Editing a nanobody against a CHC2 zinc finger protein

The target is a CHC2 zinc finger domain-containing protein from Bacillaceae, possibly a single domain of it.

Target sequence: MYYPKEKINEAKAQFNLAVYIEQRTGSRAVRAGQGYFINPCPFCGHKNHFFVNEDKGLFRSFSPNCDYVSGDIITFIEKYEQVSRKEALYRFMEMVTSNMSKSI

Starting nanobody, numbered sequentially along the chain: DVQLVESGGGLVHPGGSLRLSCAASGRTDRIDIMGWFRQAPGKDREFVAAIGWRGGSAYYADSVQGRFTISRDNDKNSVYLQMNSLKPEDTAVYYCAAFDFTREDGDYYAKTYWGRGTQVTVSS

The two are predicted to dock like this:
């Protein structure tokens, strides 16, 4: 499925990455300044190194145990679900357009 | 860019206290979060504490919870780490870090700025 870059960027800007990670992984977001530490880390299971910036919709690991993984929601899906970037993009756009249609 | 300068390290006996300072300069308007990391010889750098640059809660590694307190003074562009009840295992070089999370044209950047570190030694 093809999506214009502008539509993708609009969806990213309105997406709550920390809430998604909590719901998808069961990890708990703990407020720290302008974002959240996610514990345990969704990738390695250790604590105190995976951070989500709330306003920018970006995450970053501070640990070599995760190879310092960082990115946006597309990168999270790609790495966590172990799918291609194309598939991750597809899943993201289907999720946000389906949710908007259902008015969840 | 951002420059970070740590100070306040030293030698203390077990059970003692130290207060570390980190002064930030340069493009500090883009910093989202500041924190402290530490590295003992032969070990990986590990997270200690973090605080939002413009407010919000502090967060701590389990190993220092209840003993260390991170704080900030935005008028001085500084963060601090009050370290109480120090143990020999707290011996390390302590690094201040600043994190800039930037999105440009739908692409992601993450940039981390590090200080040069300050030595903390906890020894009998």
């Amino acid at each position: 499925m093809y999506y214009p870059k502008e539509k993708i960027n609009e969806a990213k800007a309105q997406f709550n990455l920390a809430v998604y990670i909590e719901q998808r992984t069961g990890s708990r977001a703990v407020r720290a300044g302008q974002g959240y530490f996610i514990n345990p880390c969704p990738f390695c299971g250790h604590k105190n190194h995976f951070f989500v910036n709330e306003d920018k919709g970006l995450f970053r690991s501070f640990s070599p145990n995760c190879d310092y993984v960082s990115g946006d929601i597309i990168t999270f899906i790609e790495k966590y679900e172990q799918v291609s970037r194309k598939e991750a993009l597809y899943r993201f756009m289907e999720m946000v357009t389906s949710n908007m249609s259902k008015s969840i | 860019d951002v420059q970070l300068v740590e100070s306040g390290g030293g030698l203390v006996h077990p059970g003692g206290s130290l207060r570390l300072s980190c002064a930030a300069s340069g493009r500090t308007d883009r910093i989202d979060i500041m924190g402290w990391f530490r590295q003992a010889p032969g070990k990986d750098r590990e997270f200690v504490a973090a605080i939002g640059w413009r407010g919000g809660s502090a967060y701590y590694a389990d190993s220092v919870q209840g003993r260390f307190t991170i704080s900030r003074d935005n008028d001085k562009n500084s963060v601090y780490l009050q370290m109480n009840s120090l143990k020999p295992e707290d011996t390390a070089v302590y690094y201040c870090a600043a994190f800039d999370f930037t999105r440009e044209d739908g692409d992601y950047y993450a940039k981390t700025y590090w200080g040069r570190g300050t030595q903390v030694t906890v020894s009998s």

All structures and binding effects described here are inferred by computation, not observed in experiments.

1. Q: The binder's I33 in CDR1 rests against target F37 and F51, and its F99 in CDR3 against target F62. What do I33A and F99L do together? A: They are expected to reduce affinity, so the starting design remains the incumbent, the best so far. The variant has no reliable pose. Alanine may be too short to reach the target's aromatic rings, though the pair does not isolate either edit.

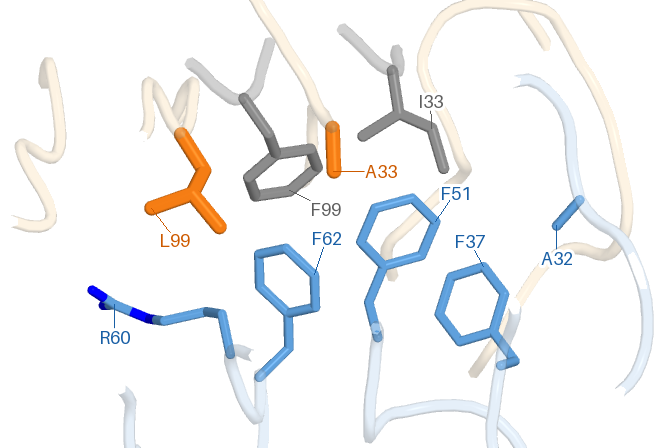
F99L and I33A are shown near target F37, F51 and F62, with old side chains gray, new ones orange and target residues blue. Only one of the repeated predictions is pictured each time, with dashes for its possible hydrogen bonds; only those that persist from model to model count as bonds in the text.

2. Q: What if F99L is paired with F101L? Binder F101, also in CDR3, contacts target F51, N53, L58 and R60 and forms a backbone hydrogen bond to K56. A: The modelled interface improves greatly, and this variant becomes the incumbent. L99 reaches target F51, R60 and F62, while L101 keeps L58 and the backbone bond. Binder I33 gains target A32, though binder D100 loses its salt bridge to K56. Two leucines probably fit this surface more easily than two rigid rings while staying hydrophobic.

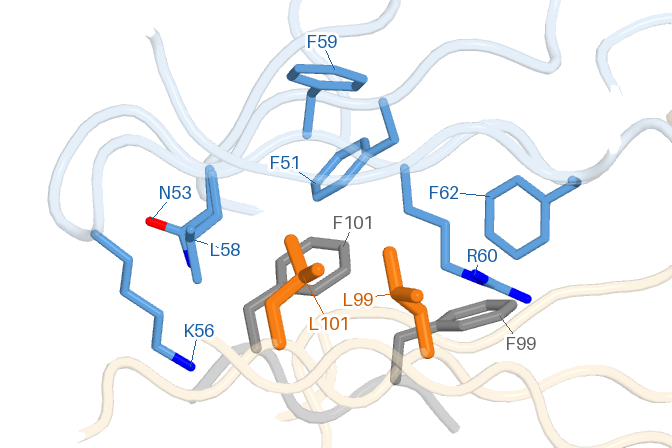
F101L and F99L appear with target F51, K56, L58, R60 and F62.

3. Q: Binder G55 in CDR2 grazes target G33 and Q34, and binder G106 in CDR3 makes a backbone hydrogen bond to target K12. How do G55S and G106D fare? A: They are predicted to diminish binding sharply, and the incumbent stays. No dependable pose emerges. Glycine permits backbone angles that other residues resist, so either loop may have lost a useful shape.

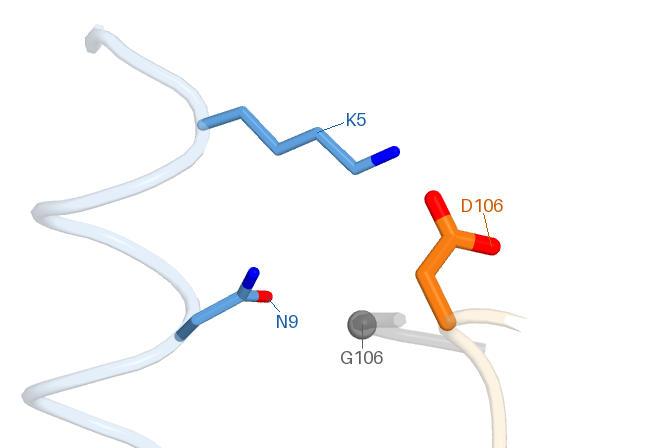
G106D is overlaid on the earlier pose beside target K5 and N9.

4. Q: Binder L99 lies against target F51, R60 and F62, while D105 in CDR3 only brushes target K5. What follows from L99I and D105G? A: The variant is expected to reduce affinity greatly and is dropped. Its placement is uncertain. Isoleucine branches closer to the backbone than leucine and may fit poorly, or the new glycine may loosen the loop.

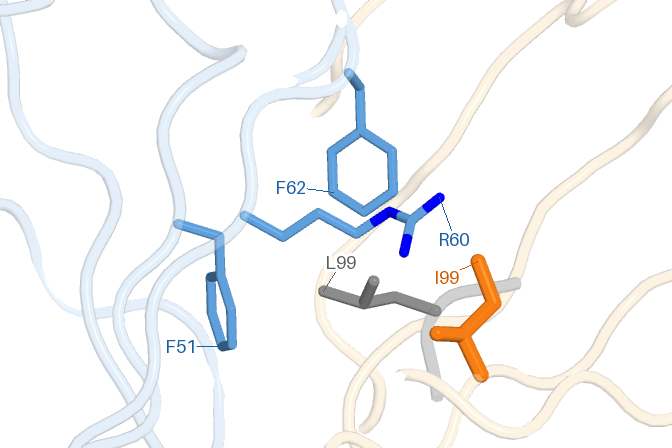
L99I is shown with target F51, R60 and F62.

5. Q: What about R30F, I33A, G55Y and Y59Q? In CDR1, R30 skims target K56 and I33 contacts A32 and F51. In CDR2, G55 skims target G33 and Q34, while Y59 covers V30, A32, F37 and N48 and hydrogen bonds to N39 and N48. A: The modelled interface deteriorates badly, leaving the incumbent in place. Without a trustworthy pose the cause is unclear, but glutamine probably cannot replace tyrosine's broad ring, and I33A again removes hydrophobic bulk.

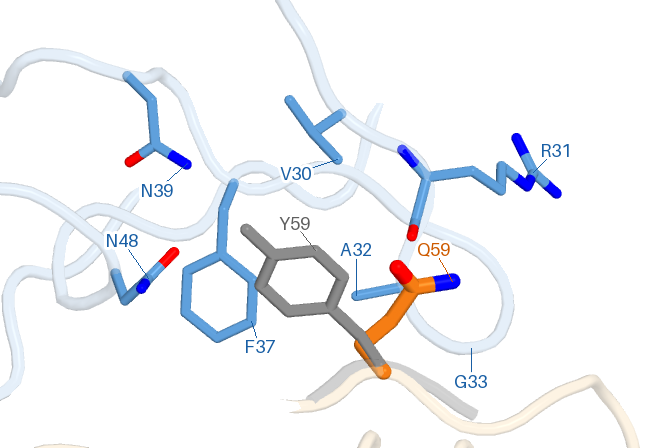
Y59Q is overlaid on the earlier pose among target V30, A32, F37, N39 and N48.

6. Q: In CDR2, R54 and G55 lightly touch target Q34, and S57 contacts target R31 and bonds backbone to backbone with G33. Binder G106 bonds to target K12. What comes of R54L, G55E, S57L and G106N? A: They are predicted to diminish binding greatly and are discarded. L54 and E55 make no lasting contact, and L57 merely grazes target R31 and A32. N106 finds a hydrogen bond to target N9, which apparently cannot offset the loss of CDR2's backbone pairing.

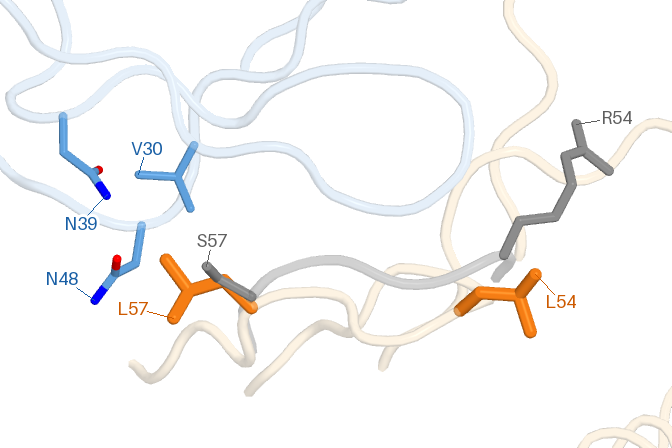
S57L and R54L are shown with target V30, N39 and N48, the old binder overlaid on the new pose.

7. Q: Binder L99 contacts target F51, R60 and F62, and L101 contacts L58 and bonds to K56 through its backbone. How do L99F and L101D compare? A: A large loss of affinity is expected, so the leucines stay. The pose shifts: D101 forms a salt bridge with target R60 but gives up L58 and K56, F99 misses F51, and binder S57 loses its bond to G33. The new charge pair seems a poor trade for hydrophobic packing and backbone bonds.

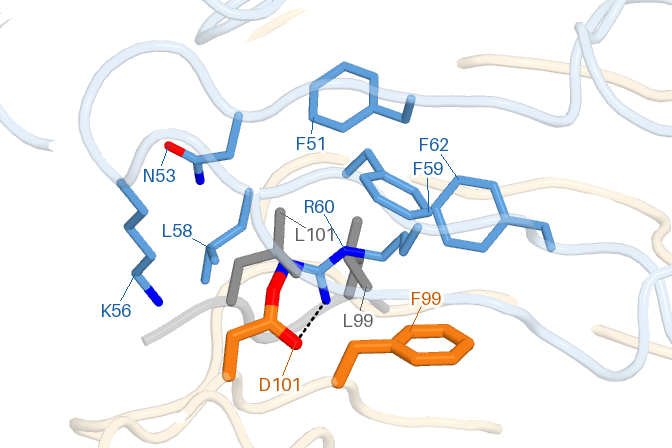
L101D and L99F appear with target F51, K56, L58, R60 and F62.

8. Q: In CDR3, A98 has no regular target contact, and Y108 lies on target L58, S70 and G71, hydrogen bonding to the S70 backbone. What do A98S and Y108W bring? A: They are predicted to boost binding, and both pass into a new incumbent. W108 gives up the hydrogen bond but extends its packing to target D72, while S98 brushes F62. Binder I33 and A97 also gain F62, and A110 gains a backbone bond to R60. The larger ring plausibly covers this patch better, although the serine may contribute.

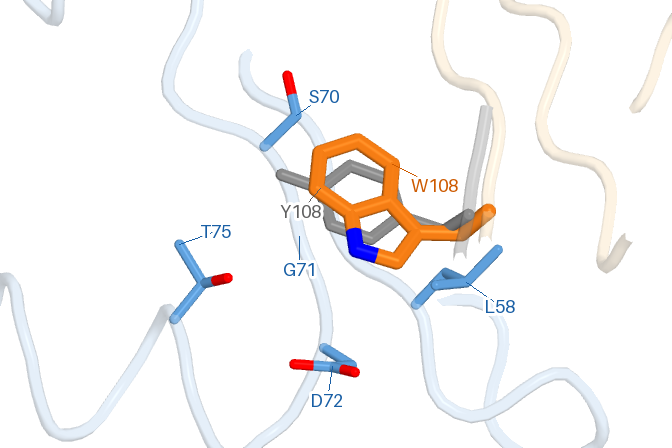
Y108W is shown with target L58, S70, G71 and D72.

9. Q: Binder L101 now contacts target F51 and L58 and retains its K56 bond, and W108 spans L58, S70, G71 and D72. What happens with L101D and W108Y? A: The modelled interface deteriorates severely, and the incumbent holds. The variant has no credible pose. Tyrosine at 108 served in earlier incumbents, so suspicion falls more on placing a charge beside the target's hydrophobic F51 and L58.

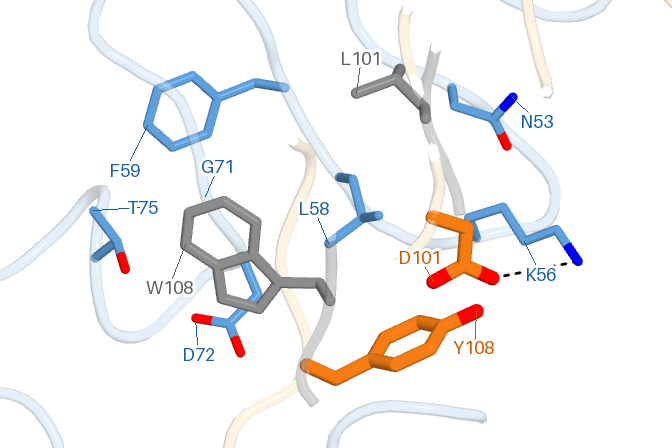
W108Y and L101D appear with target K56, L58, G71 and D72.

10. Q: How does the binder take I33Y, I51T, T102I and W108Y? Its I33 contacts target A32, F51 and F62, and W108 covers L58 and S70 to D72. I51 in CDR2 grazes target G33, and T102 in CDR3 grazes L58. A: The edits are expected to reduce affinity substantially, and none is kept. No pose can be trusted. Tyrosine may crowd the space that I33 fills, but any of the edits could share the blame.

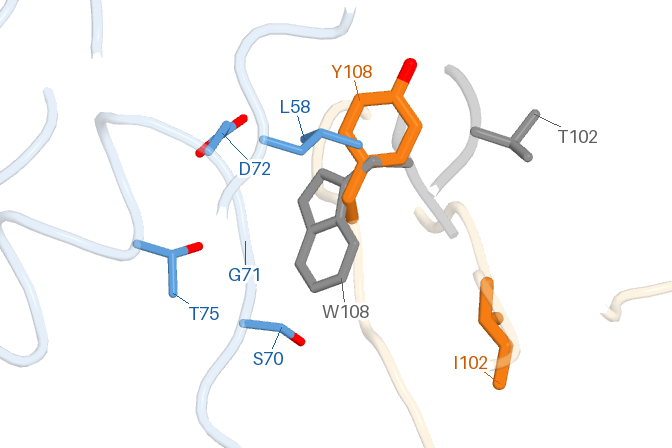
W108Y and T102I are shown with target L58, S70, G71 and D72.

11. Q: Binder G55 only skims target G33 and Q34, and S98 only skims F62. What is the effect of G55Q and S98M? A: Binding is predicted to diminish steeply, so the incumbent stands. Q55 still just skims the same residues, and M98 makes no stable contact. Binder R103 gains a salt bridge to target D72, but I33 loses A32 and F62, and A97 loses F62. The longer side chains may disturb neighbouring packing while offering little themselves.

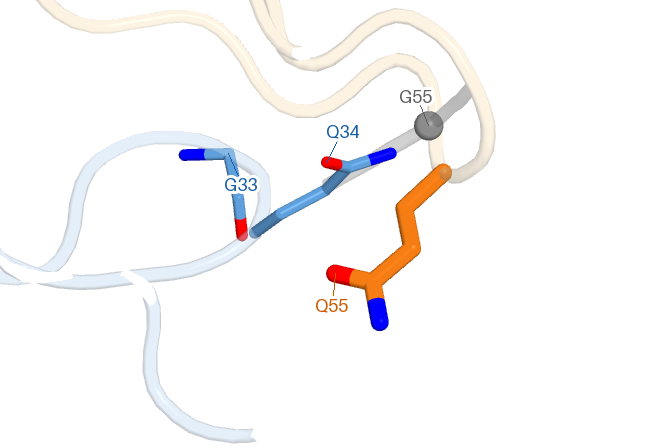
G55Q is shown beside target G33 and Q34.

12. Q: Binder G56 in CDR2 also sits lightly by target G33 and Q34, while W108 covers L58 and S70 to D72. Where do G56Y and W108F lead? A: The modelled interface deteriorates markedly, and the variant is set aside. Y56 only brushes Q34, and F108 loses S70. Binder F47 and A50 both lose target F37, and I33 loses A32. A smaller ring at 108 and a bulkier CDR2 could each be responsible.

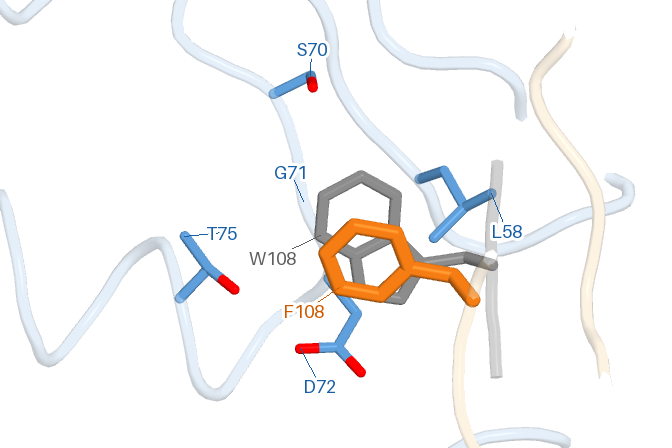
W108F appears with target L58, S70, G71 and D72.

13. Q: What results from M34V, R54S, T102W and R103I? Binder M34 in CDR1 has no consistent target contact, R54 grazes target Q34, and T102 grazes L58. R103 in CDR3 lies on target K56 and L58 and hydrogen bonds to the K56 backbone. A: The set is expected to enhance affinity and becomes the incumbent. S54 makes a backbone hydrogen bond to Q34, and binder I33 gains target F37. V34 stays out of contact, and W102 and I103 touch only lightly. Removing arginines may ease repulsion from this lysine- and arginine-rich face, but the contacts explain the gain only partly.

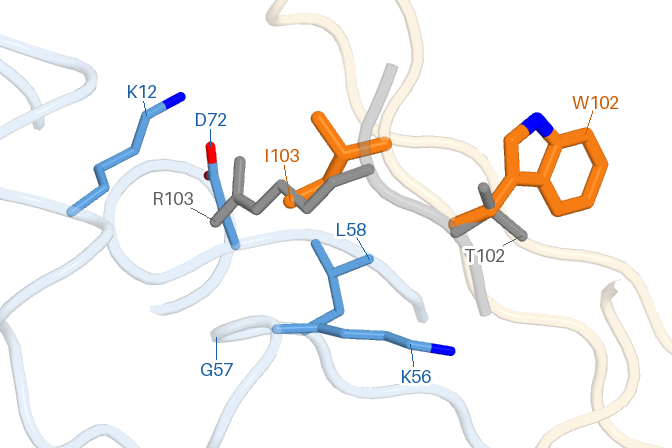
R103I and T102W are shown with target K12, K56, L58 and D72.

14. Q: Binder G35 in CDR1 makes no steady contact, and G55 skims target G33 and Q34. Y59 covers target V30, A32, F37 and N48, and T112 in CDR3 hydrogen bonds to R60 and touches Y68. How do G35K, G55N, Y59Q and T112Y perform? A: They are predicted to diminish binding heavily and are not retained. The pose is unresolved. G55 and Y59 are both replaced, as in variant 5, suggesting that one or both matter, though the other edits may also hurt.

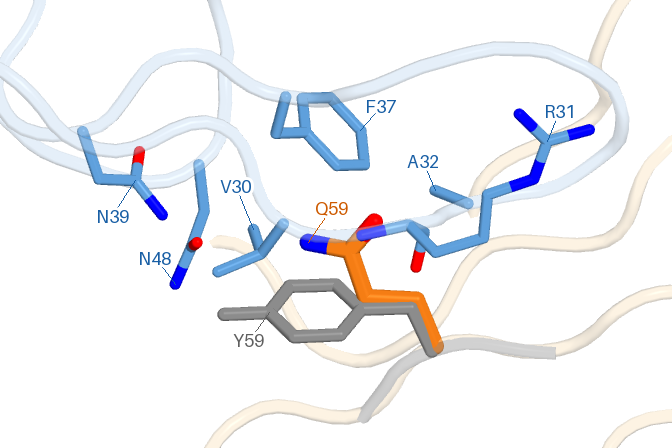
Y59Q is overlaid on the earlier pose near target V30, A32, F37 and N48.

15. Q: Binder D32 in CDR1 contacts target F51, hydrogen bonds to N53 and forms a salt bridge with K56, while G55 lies lightly on G33 and Q34. What do D32G and G55A do? A: They are expected to reduce affinity drastically, and the incumbent is unchanged. No convincing pose is found. Glycine cannot supply aspartate's polar links, and even alanine at 55 may strain CDR2.

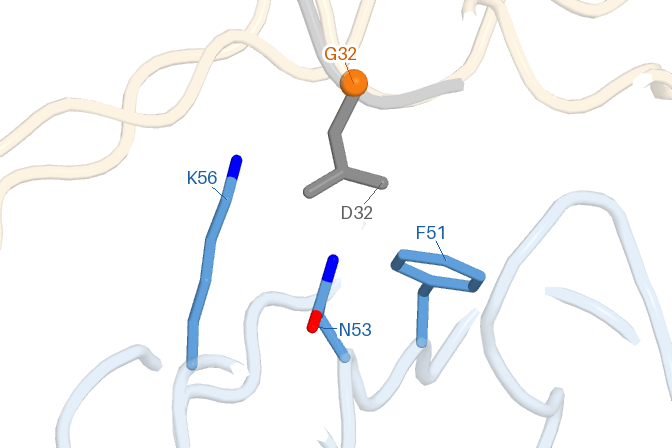
D32G is overlaid on the earlier pose with target F51, N53 and K56.

16. Q: Binder S57 touches target R31 and pairs with the G33 backbone, and T112 bonds to R60 and touches Y68. What about S57W and T112S? A: The modelled interface deteriorates greatly, so neither edit is kept. W57 contacts target A32, F37, F51 and F62 but loses the G33 bond, S112 only grazes R60, and binder D32 loses its salt bridge to K56. The tryptophan seems to compete for the patch that binder I33 already serves, displacing the binder.

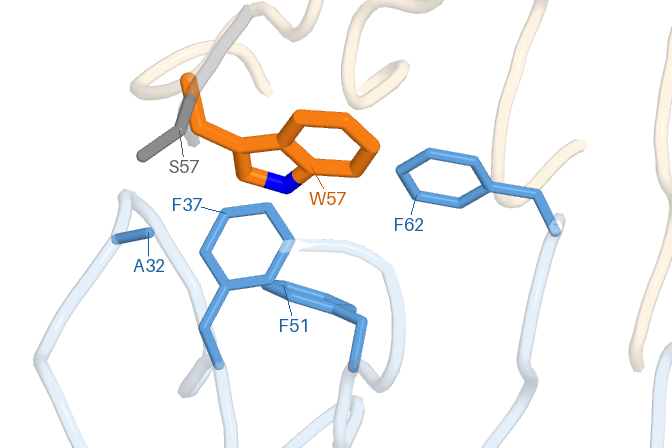
S57W is shown with target A32, F37, F51 and F62, the old binder overlaid on the new pose.

The best design overall is variant 13, which carries M34V, R54S, A98S, F99L, F101L, T102W, R103I and Y108W. Its modelled interface is confidently placed and greatly improved over the start.

Final sequence: DVQLVESGGGLVHPGGSLRLSCAASGRTDRIDIVGWFRQAPGKDREFVAAIGWSGGSAYYADSVQGRFTISRDNDKNSVYLQMNSLKPEDTAVYYCASLDLWIEDGDWYAKTYWGRGTQVTVSS

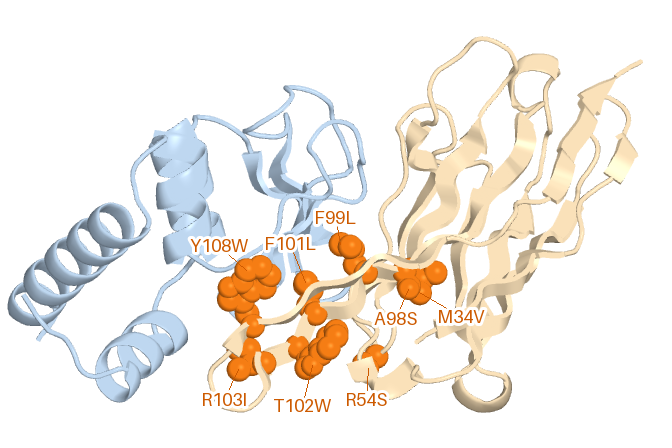
The whole final complex has the target in pale blue, the binder in pale orange and the side chains that differ from the start as orange spheres.

For this target, the predictions favor medium-sized hydrophobic side chains against its F37, F51, L58 and F62: isoleucine at binder position 33 and leucines at 99 and 101. They favor broad aromatic rings alongside, with binder Y59 over target V30, A32, F37 and N48, and W108 over L58 and S70 to D72. Binder framework residues F37 and F47 add packing on target F62 and F37, respectively. The favored polar anchors are binder D32 to target N53 and K56, D107 to K5, and T112 to R60, with backbone bonds from S54 to Q34, S57 to G33, L101 to K56 and A110 to R60.

The predictions disfavor aspartate at binder position 101, alanine or tyrosine at 33, glutamine at 59, bulk at 57, and replacing the glycines at 55, 56 and 106. Since edits always come in groups, these are tendencies rather than isolated effects. Overall, the models favor well-fitted packing and intact backbone bonds over new contacts gained at their expense.